Designing a minibinder against the flagellar protein FlhE

The binder covers a patch of FlhE, from Halomonadaceae, made of loops and short stretches of strand. Methionines, prolines and alanines give this surface a nonpolar character, with exposed backbone groups and several charged side chains among them.

Target sequence: MLSWLLRGRLLLSPVLLTGCLLAGLTGNAQATPGSWSSQIPGLMVAMSDRASASQNATPPAAANNVESAQLGRIHWQFQYPPGALLNAWLCHPEQCVALTGMRGTTTALAGFAADAPLHFRFALRPGQRPVRVQGLQMIVNYQ

Starting binder, a helical protein of 94 residues: DLKFKLLYGFFEAAKKVLSKDELFKAFQLLQTIMNMPKPTKKDLKDLKKARKQVLKKFKEKKSKMSKKEYKKARKQFLNAIDGMIKEVKKKLKQ

The two are predicted to dock like this:
């Protein structure tokens, strides 16, 4: 006698879980802020009179509305051996900004096109051997 | 790191026979290719072309180097460029 088969549905409704997910979408603004990140291959910096360029970082396909957006704050970092003396820049097609240290933030590129490629440039200060720069990363905010 | 060792060996050897302009252009090309996760057959052809061109420069500069310097630099260059060609061939098979 199997009377419990007819009434065995005491589970919570999946509608409540779906409703919670939909309630998280309170805005449809066209200018919704976003961010993307990139890791760039390391490079050897070998010259002092010419800057070596990293590969470009470009927005991934998942970066929503980036083609109509403007750059905001950029978080950047890289690593090189202690005691090495480098000049470093972060470059957009419109301009480059000089960087100090091995990590930081900048708003100097704010307002430029957010879908344009970004890259690092490095030059040795005079009298140094080639230096390996690694761990090139950026987190790009756009709005 | 194999990529760094190969690029370093190329730079140190090729600077003895290339001008600053030639060295910068060659080095930037090689570093770009070595950093590609998926190089092409054209990239391999460009490496082989670079090998041939730099060997020609070694021949042209041979009389301006001591015998020991020439042999050491040429060997260092071949070890570097042939290592790069091997790595690119490996990536092409993947």
């Amino acid at each position: 006698m199997l009377s419990w088969l007819l009434r065995g549905r005491l589970l919570l409704s999946p509608v409540l879980l779906t409703g919670c997910l939909l309630a998280g979408l309170t805005g449809n603004a066209q200018a919704t802020p976003g961010s993307w990140s990139s890791q760039i291959p390391g490079l050897m910096v070998a010259m002092s009179d010419r800057a070596s360029a990293s590969q470009n970082a470009t927005p991934p396909a998942a970066a929503n509305n980036v083609e109509s957006a403007q750059l905001g704050r950029i978080h950047w970092q890289f690593q090189y051996p202690p005691g090495a003396l480098l000049n470093a820049w972060l470059c957009h097609p419109e301009q480059c900004v000089a960087l100090t240290g091995m990590r930081g933030t900048t708003t100097a590129l704010a307002g430029f096109a957010a879908d344009a490629p970004l890259h690092f440039r490095f030059a040795l200060r005079p009298g140094q051997r080639p230096v390996r720069v690694q761990g090139l990363q950026m987190i790009v905010n756009y709005q | 790191d194999l990529k760094f060792k190969l690029l370093y060996g190329f730079f140190e050897a090729a600077k003895k026979v290339l001008s600053k302009d030639e060295l910068f252009k060659a080095f930037q090309l090689l570093q770009t290719i070595m950093n590609m996760p998926k190089p092409t057959k054209k990239d391999l052809k460009d490496l082989k072309k670079a090998r041939k061109q730099v060997l020609k420069k070694f021949k042209e500069k041979k009389s301006k180097m001591s015998k020991k310097e020439y042999k050491k630099a040429r060997k260092q260059f071949l070890n570097a460029i042939d290592g790069m060609i091997k790595e690119v061939k490996k990536k092409l098979k993947q």

The binder's first helix lays Phe4, Tyr8 and Phe11 across the target's Met44 and the nearby Ala46, Met47, Pro130 and Arg132. Its second helix runs along the target segment from Pro41 to Ala53. All structures and binding effects here are computed rather than measured. Each candidate is compared with the baseline, meaning the best design so far.

1. Does swapping the binder's Phe4 to Glu weaken the interaction with the target? Yes, the predicted interaction is far weaker, and Phe4 stays. Its ring, in the first helix, rests against the target's Met44 and Arg132, whereas the Glu candidate has no reliable docked arrangement. Although glutamate could in principle pair with arginine, a carboxylate is probably a poor substitute for a broad ring lying over methionine.

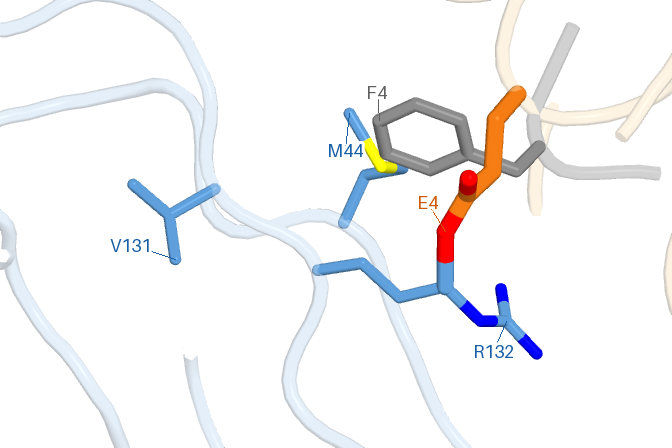
Phe4 to Glu near the target's Met44, Val131 and Arg132, with the old side chain gray, the new one orange and target residues blue. In every panel, a dashed line is a polar contact in that particular model; a bond that most other predictions lack is treated as absent in the text.

2. Is the combination of Asp21 to Glu and Gln28 to Arg, both in the binder's second helix, favourable or unfavourable? It is predicted to be strongly unfavourable and is discarded. In the baseline, Asp21 forms a salt bridge with the target's Arg50, and Gln28 hydrogen-bonds to the backbone of the target's Ala53. The candidate cannot be placed with confidence. Either longer side chain might disturb the fit, but their effects cannot be separated.

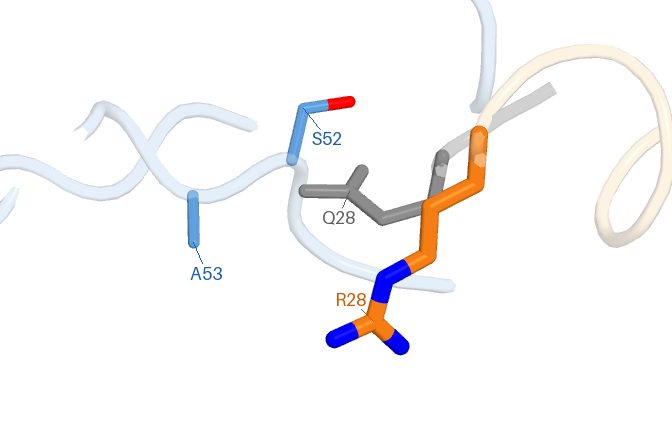
Gln28 to Arg beside the target's Ser52 and Ala53.

3. What would you expect Asp1 to Tyr together with Phe4 to Leu to do to binding, if anything? The model weakens it sharply, so the baseline stands. The target's Arg132 originally meets both binder residues, pairing with the charge of Asp1 and touching the ring of Phe4. The candidate gives up that charge and that ring and finds no dependable pose. Either loss could be responsible.

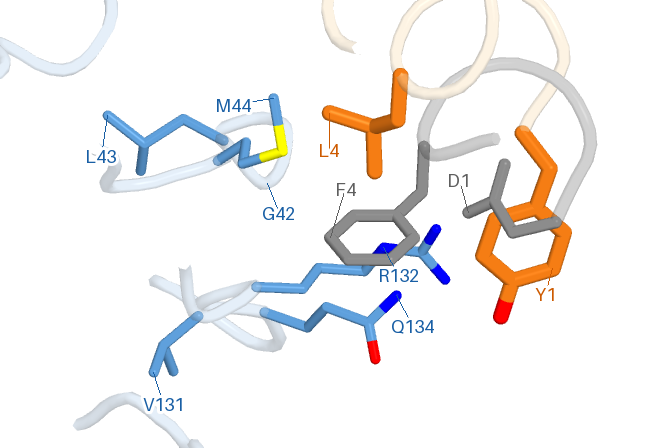
Asp1 to Tyr and Phe4 to Leu, with target residues including Gly42, Leu43, Met44 and Arg132.

4. What happens when the binder carries Gln53 to Glu? Predicted binding stays level, and the swap is not adopted. This position in the third helix makes no lasting contact with the target as either residue. Elsewhere, the salt bridge from the binder's Lys20 to the target's Asp49 disappears, which suggests that the interface can manage without it.

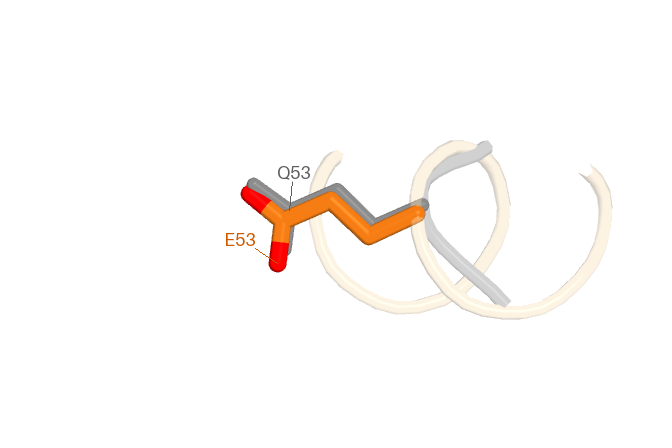
The binder's Gln53 to Glu, with no target residue near enough to draw.

5. Compared with the baseline, does Asn35 to Asp improve binding? No, predicted binding declines steeply, and Asn35 is retained. This second-helix residue touches the target's Pro41 and hydrogen-bonds to the backbone of Gly42, while the Asp version yields no trustworthy complex. Aspartate has nearly the same shape but lacks the amide hydrogen donor, so it may be presenting a negative charge to a backbone carbonyl.

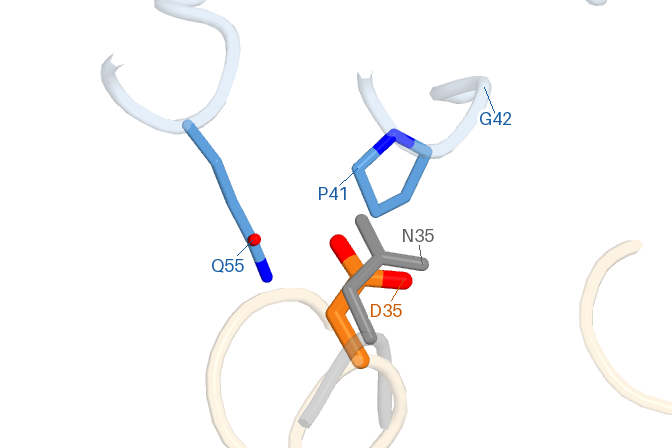
Asn35 to Asp near the target's Pro41, Gly42 and Gln55.

6. Would you keep or drop a candidate with Phe24 to Leu? Drop it, as predicted binding suffers badly. From the second helix, Phe24 lies against the target's Met47 and Arg50, and with Leu the model no longer settles on a pose. Hydrophobicity alone seems insufficient here. A branched side chain may lack the flat face that suits methionine and arginine.

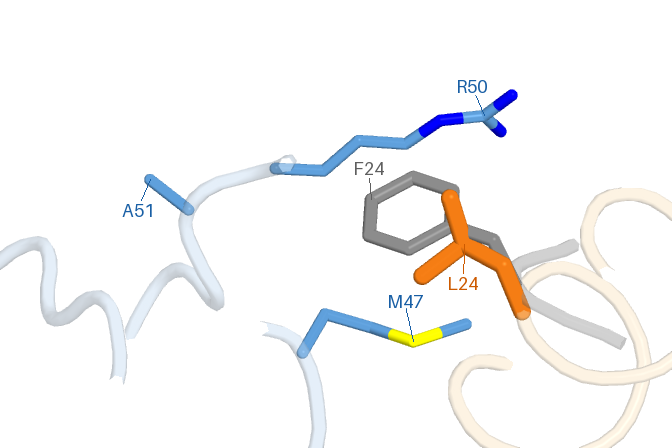
Phe24 to Leu beside the target's Met47, Arg50 and Ala51.

7. Does Phe24 to His weaken the interaction? No, the modelled interaction tightens, and His24 enters the baseline. Histidine meets the same target residues, Met47 and Arg50, so the contacts alone do not explain the gain. Taken with the Leu result, it suggests that a flat ring matters, and that a smaller, more polar one sits comfortably beside the charged arginine.

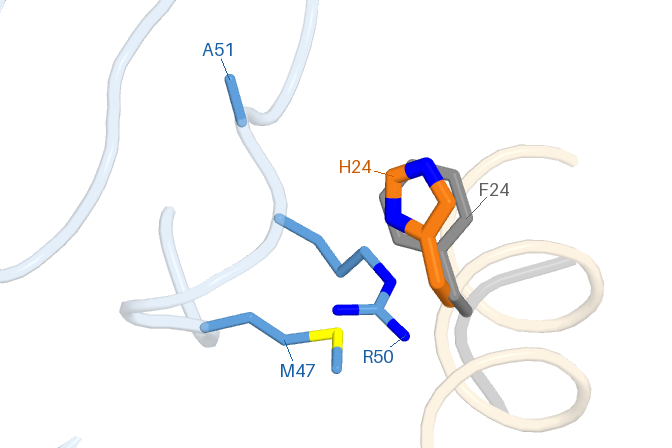
Phe24 to His beside the target's Met47, Arg50 and Ala51.

8. Is Phe11 to His favourable or unfavourable? It is very unfavourable in the prediction, so Phe11 remains. In the baseline, this first-helix ring nestles against the target's Met44, Ala46 and Met47. With histidine, the binder's placement becomes uncertain. These neighbours are all nonpolar, unlike those of binder position 24, and probably offer little compensation for taking a polar ring out of water.

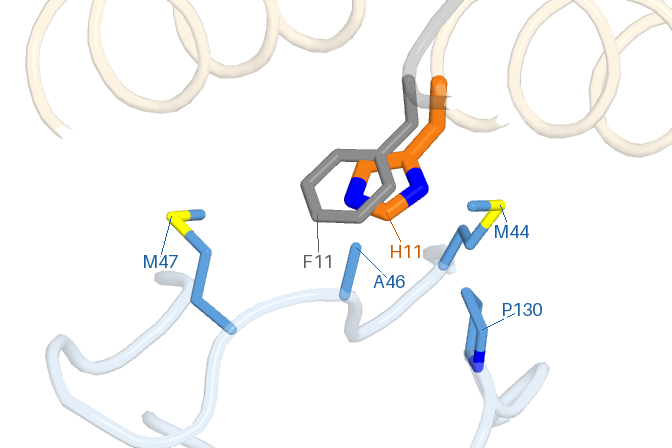
Phe11 to His among the target's Met44, Ala46, Met47 and Pro130.

9. What would you expect from Lys25 to Glu in the binder's second helix? It is predicted to strengthen binding, and Glu25 joins His24 in the baseline. Neither the old nor the new side chain holds a steady contact with the target, so no direct interaction accounts for this. Reversing a charge on such a lysine-rich binder might help the helix or the overall electrostatics, but that is conjecture.

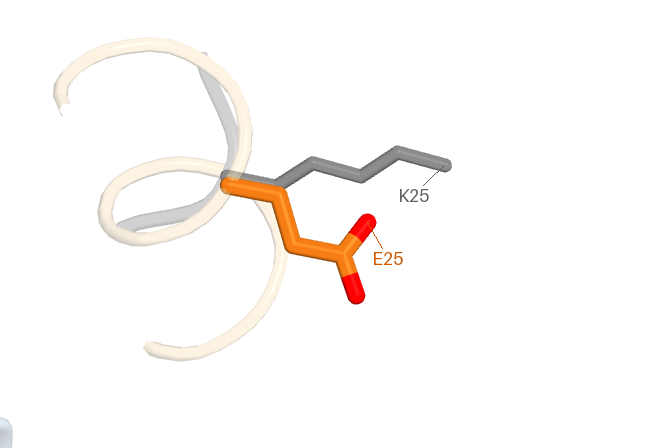
Lys25 to Glu, with no target residue within drawing range.

10. What happens to binding with Lys93 to Ser? It stays about the same in the model, and the baseline keeps Lys93. The position lies in the binder's fourth helix, near the end of the chain, and neither residue engages the target consistently. Removing a positive charge is thus not enough in itself to help.

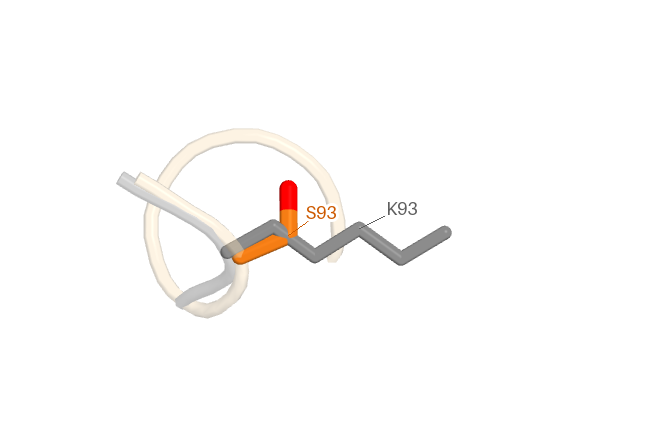
Lys93 to Ser, with the old binder laid onto the new pose and no target residue close enough to show.

11. Does the Phe4 to Trp candidate bind better than the baseline? No, its predicted binding is on a par, and it is set aside. Tryptophan covers the target residues that Phe4 now covers: Gly42, Leu43, Met44, Arg132 and Gln134. The pose shifts, however. The binder's Lys3 loses its hydrogen bond to the backbone of the target's Gly42, and the binder's Asn35 loses its backbone hydrogen bond and packing with the target's Gln55. A larger ring appears to be tolerated, with no net benefit.

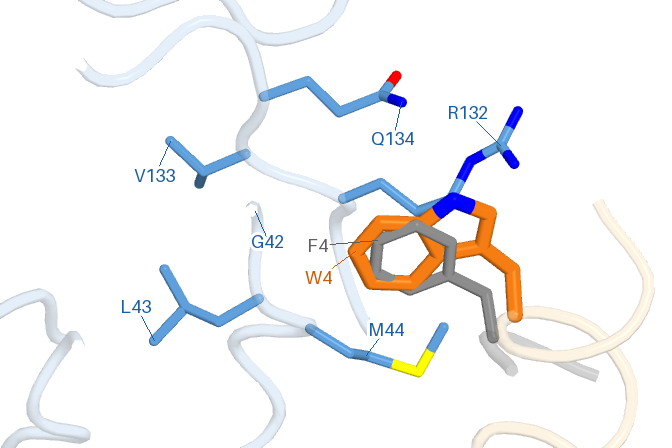
Phe4 to Trp, with target residues including Gly42, Leu43, Met44, Arg132 and Gln134.

12. Would you keep or drop Phe4 to Tyr combined with Gln28 to Glu? Keep it, because predicted binding improves, and both swaps pass into the baseline. Tyr4 preserves the ring's packing, except against the target's Gln134, and adds hydrogen bonding to the backbone of Gly42 and Leu43. Glu28 retains the hydrogen bond to the backbone of the target's Ala53, moves its packing from Ala53 to Ser52, and hydrogen-bonds to that serine too. The binder's Asn35 no longer rests against the target's Gln55. The new polar contacts plausibly explain the gain, though neither swap can claim it alone.

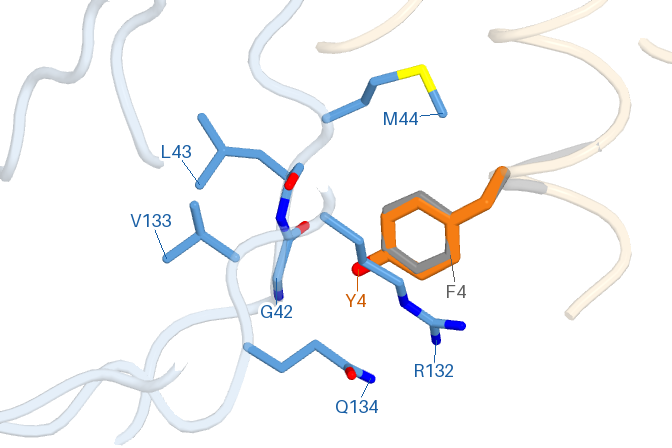
Phe4 to Tyr near the target's Gly42, Leu43, Met44 and Arg132, with the old binder laid onto the new pose.

13. Do Phe27 to Lys and Leu29 to Ile together weaken the interaction? Yes, the computed interaction is much weaker, and neither is kept. Both sit in the binder's second helix, where Phe27 presses against the target's Met44 and Ala46, while Leu29 has no regular target partner. No convincing pose emerges for the candidate. A charge on that nonpolar patch is the likelier cause, although Ile29 could also contribute.

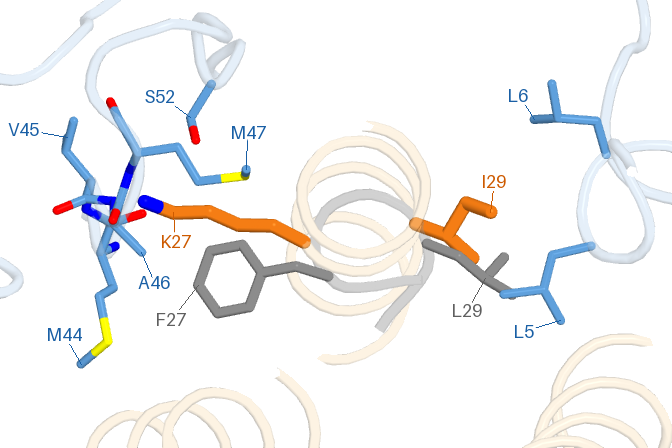
Phe27 to Lys and Leu29 to Ile, laid onto the earlier design's pose, with target residues including Met44, Ala46 and Met47.

14. Is Phe27 to Tyr favourable or unfavourable? The prediction is strongly unfavourable, and Phe27 stays. Tyrosine gains a hydrogen bond to the backbone of the target's Met44, but its ring now touches Ala46 and Met47 instead of Met44 and Ala46. The binder's Tyr8 also loses its packing against Met44. The hydroxyl seems to disrupt the nonpolar fit around this methionine, at a cost the new bond does not repay.

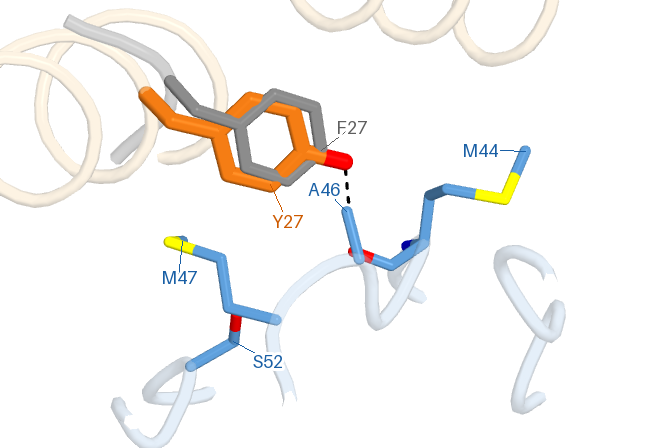
Phe27 to Tyr among the target's Met44, Ala46, Met47 and Ser52.

15. What would you expect Asn35 to Gly, along with Asp43 to Ile, to do to binding? They are predicted to weaken it, and the baseline is unchanged. Gly35 keeps the backbone hydrogen bond to the target's Gln55 but loses the bond to Gly42. Binder position 43, in the third helix, has no persistent target contact before or after. The missing amide fits the earlier Asp35 result, though glycine's flexibility or Ile43 may share the blame.

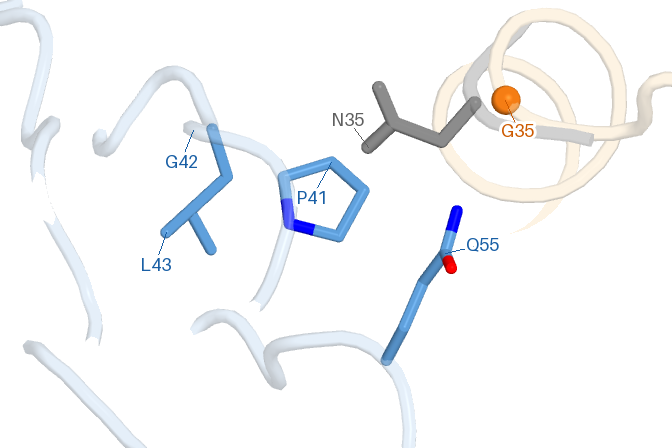
Asn35 to Gly near the target's Pro41, Gly42, Leu43 and Gln55.

16. What happens when the binder carries both Phe11 to His and Gln53 to Glu? Predicted binding deteriorates greatly, and the pair is rejected. His11 still reaches the target's Ala46 and Pro130 but loses Met47, which the binder's Leu23 now touches. The binder's Glu53 forms no steady contact. Binder residues Lys20 and Glu28 lose, respectively, the salt bridge to the target's Asp49 and the hydrogen bond to its Ala53 backbone. On earlier baselines, His11 alone was very damaging and Glu53 alone neutral, which points to the histidine.

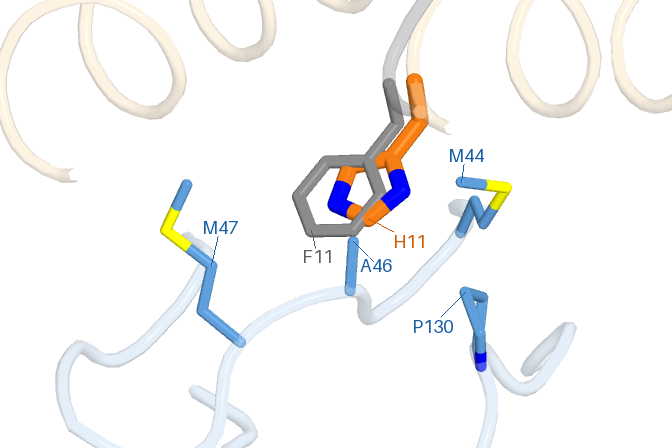
Phe11 to His with the target's Met44, Ala46, Met47 and Pro130.

The best design overall is candidate 12, carrying Phe4 to Tyr, Phe24 to His, Lys25 to Glu and Gln28 to Glu. Its predicted binding is far better than that of the starting design, and its interface is modelled with confidence.

Final binder sequence: DLKYKLLYGFFEAAKKVLSKDELHEAFELLQTIMNMPKPTKKDLKDLKKARKQVLKKFKEKKSKMSKKEYKKARKQFLNAIDGMIKEVKKKLKQ

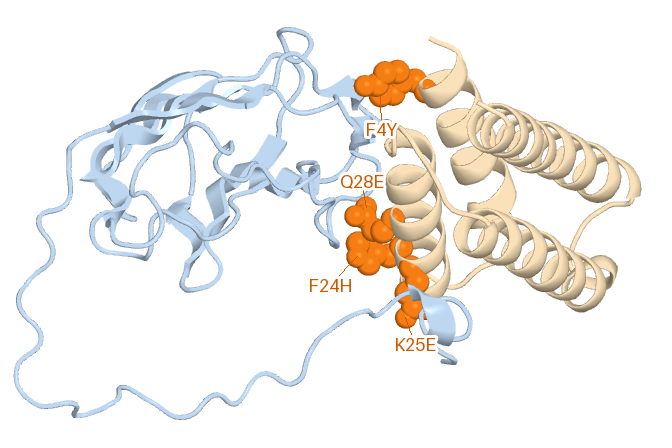
The whole final complex, with the target pale blue, the binder pale orange and side chains that differ from the start as orange spheres.

For this target, the predictions favour aromatic rings matched to their surroundings. Binder positions 11 and 27 do best with phenylalanine over the nonpolar patch of the target's Met44, Ala46, Met47 and Pro130, with the binder's Tyr8 and Gln31 also covering Met44. Position 4 accepts several large rings, and tyrosine there can bond to the target's backbone at Gly42 and Leu43. Position 24, against the target's Met47 and Arg50, prefers a flat ring, particularly histidine.

Around these rings, the predictions favour a neutral amide at binder position 35 for the target's Gly42 backbone and, alongside Tyr4, glutamate at 28 for its Ser52 and Ala53. Glu25 helps for reasons that remain unclear. The binder's Asp1 and Asp21 pair with the target's Arg132 and Arg50, although neither is tested alone. The swaps to avoid are those that put a negative charge at binder position 4 or 35, leucine at 24, or a polar group at 11 or 27, even one that gains a hydrogen bond.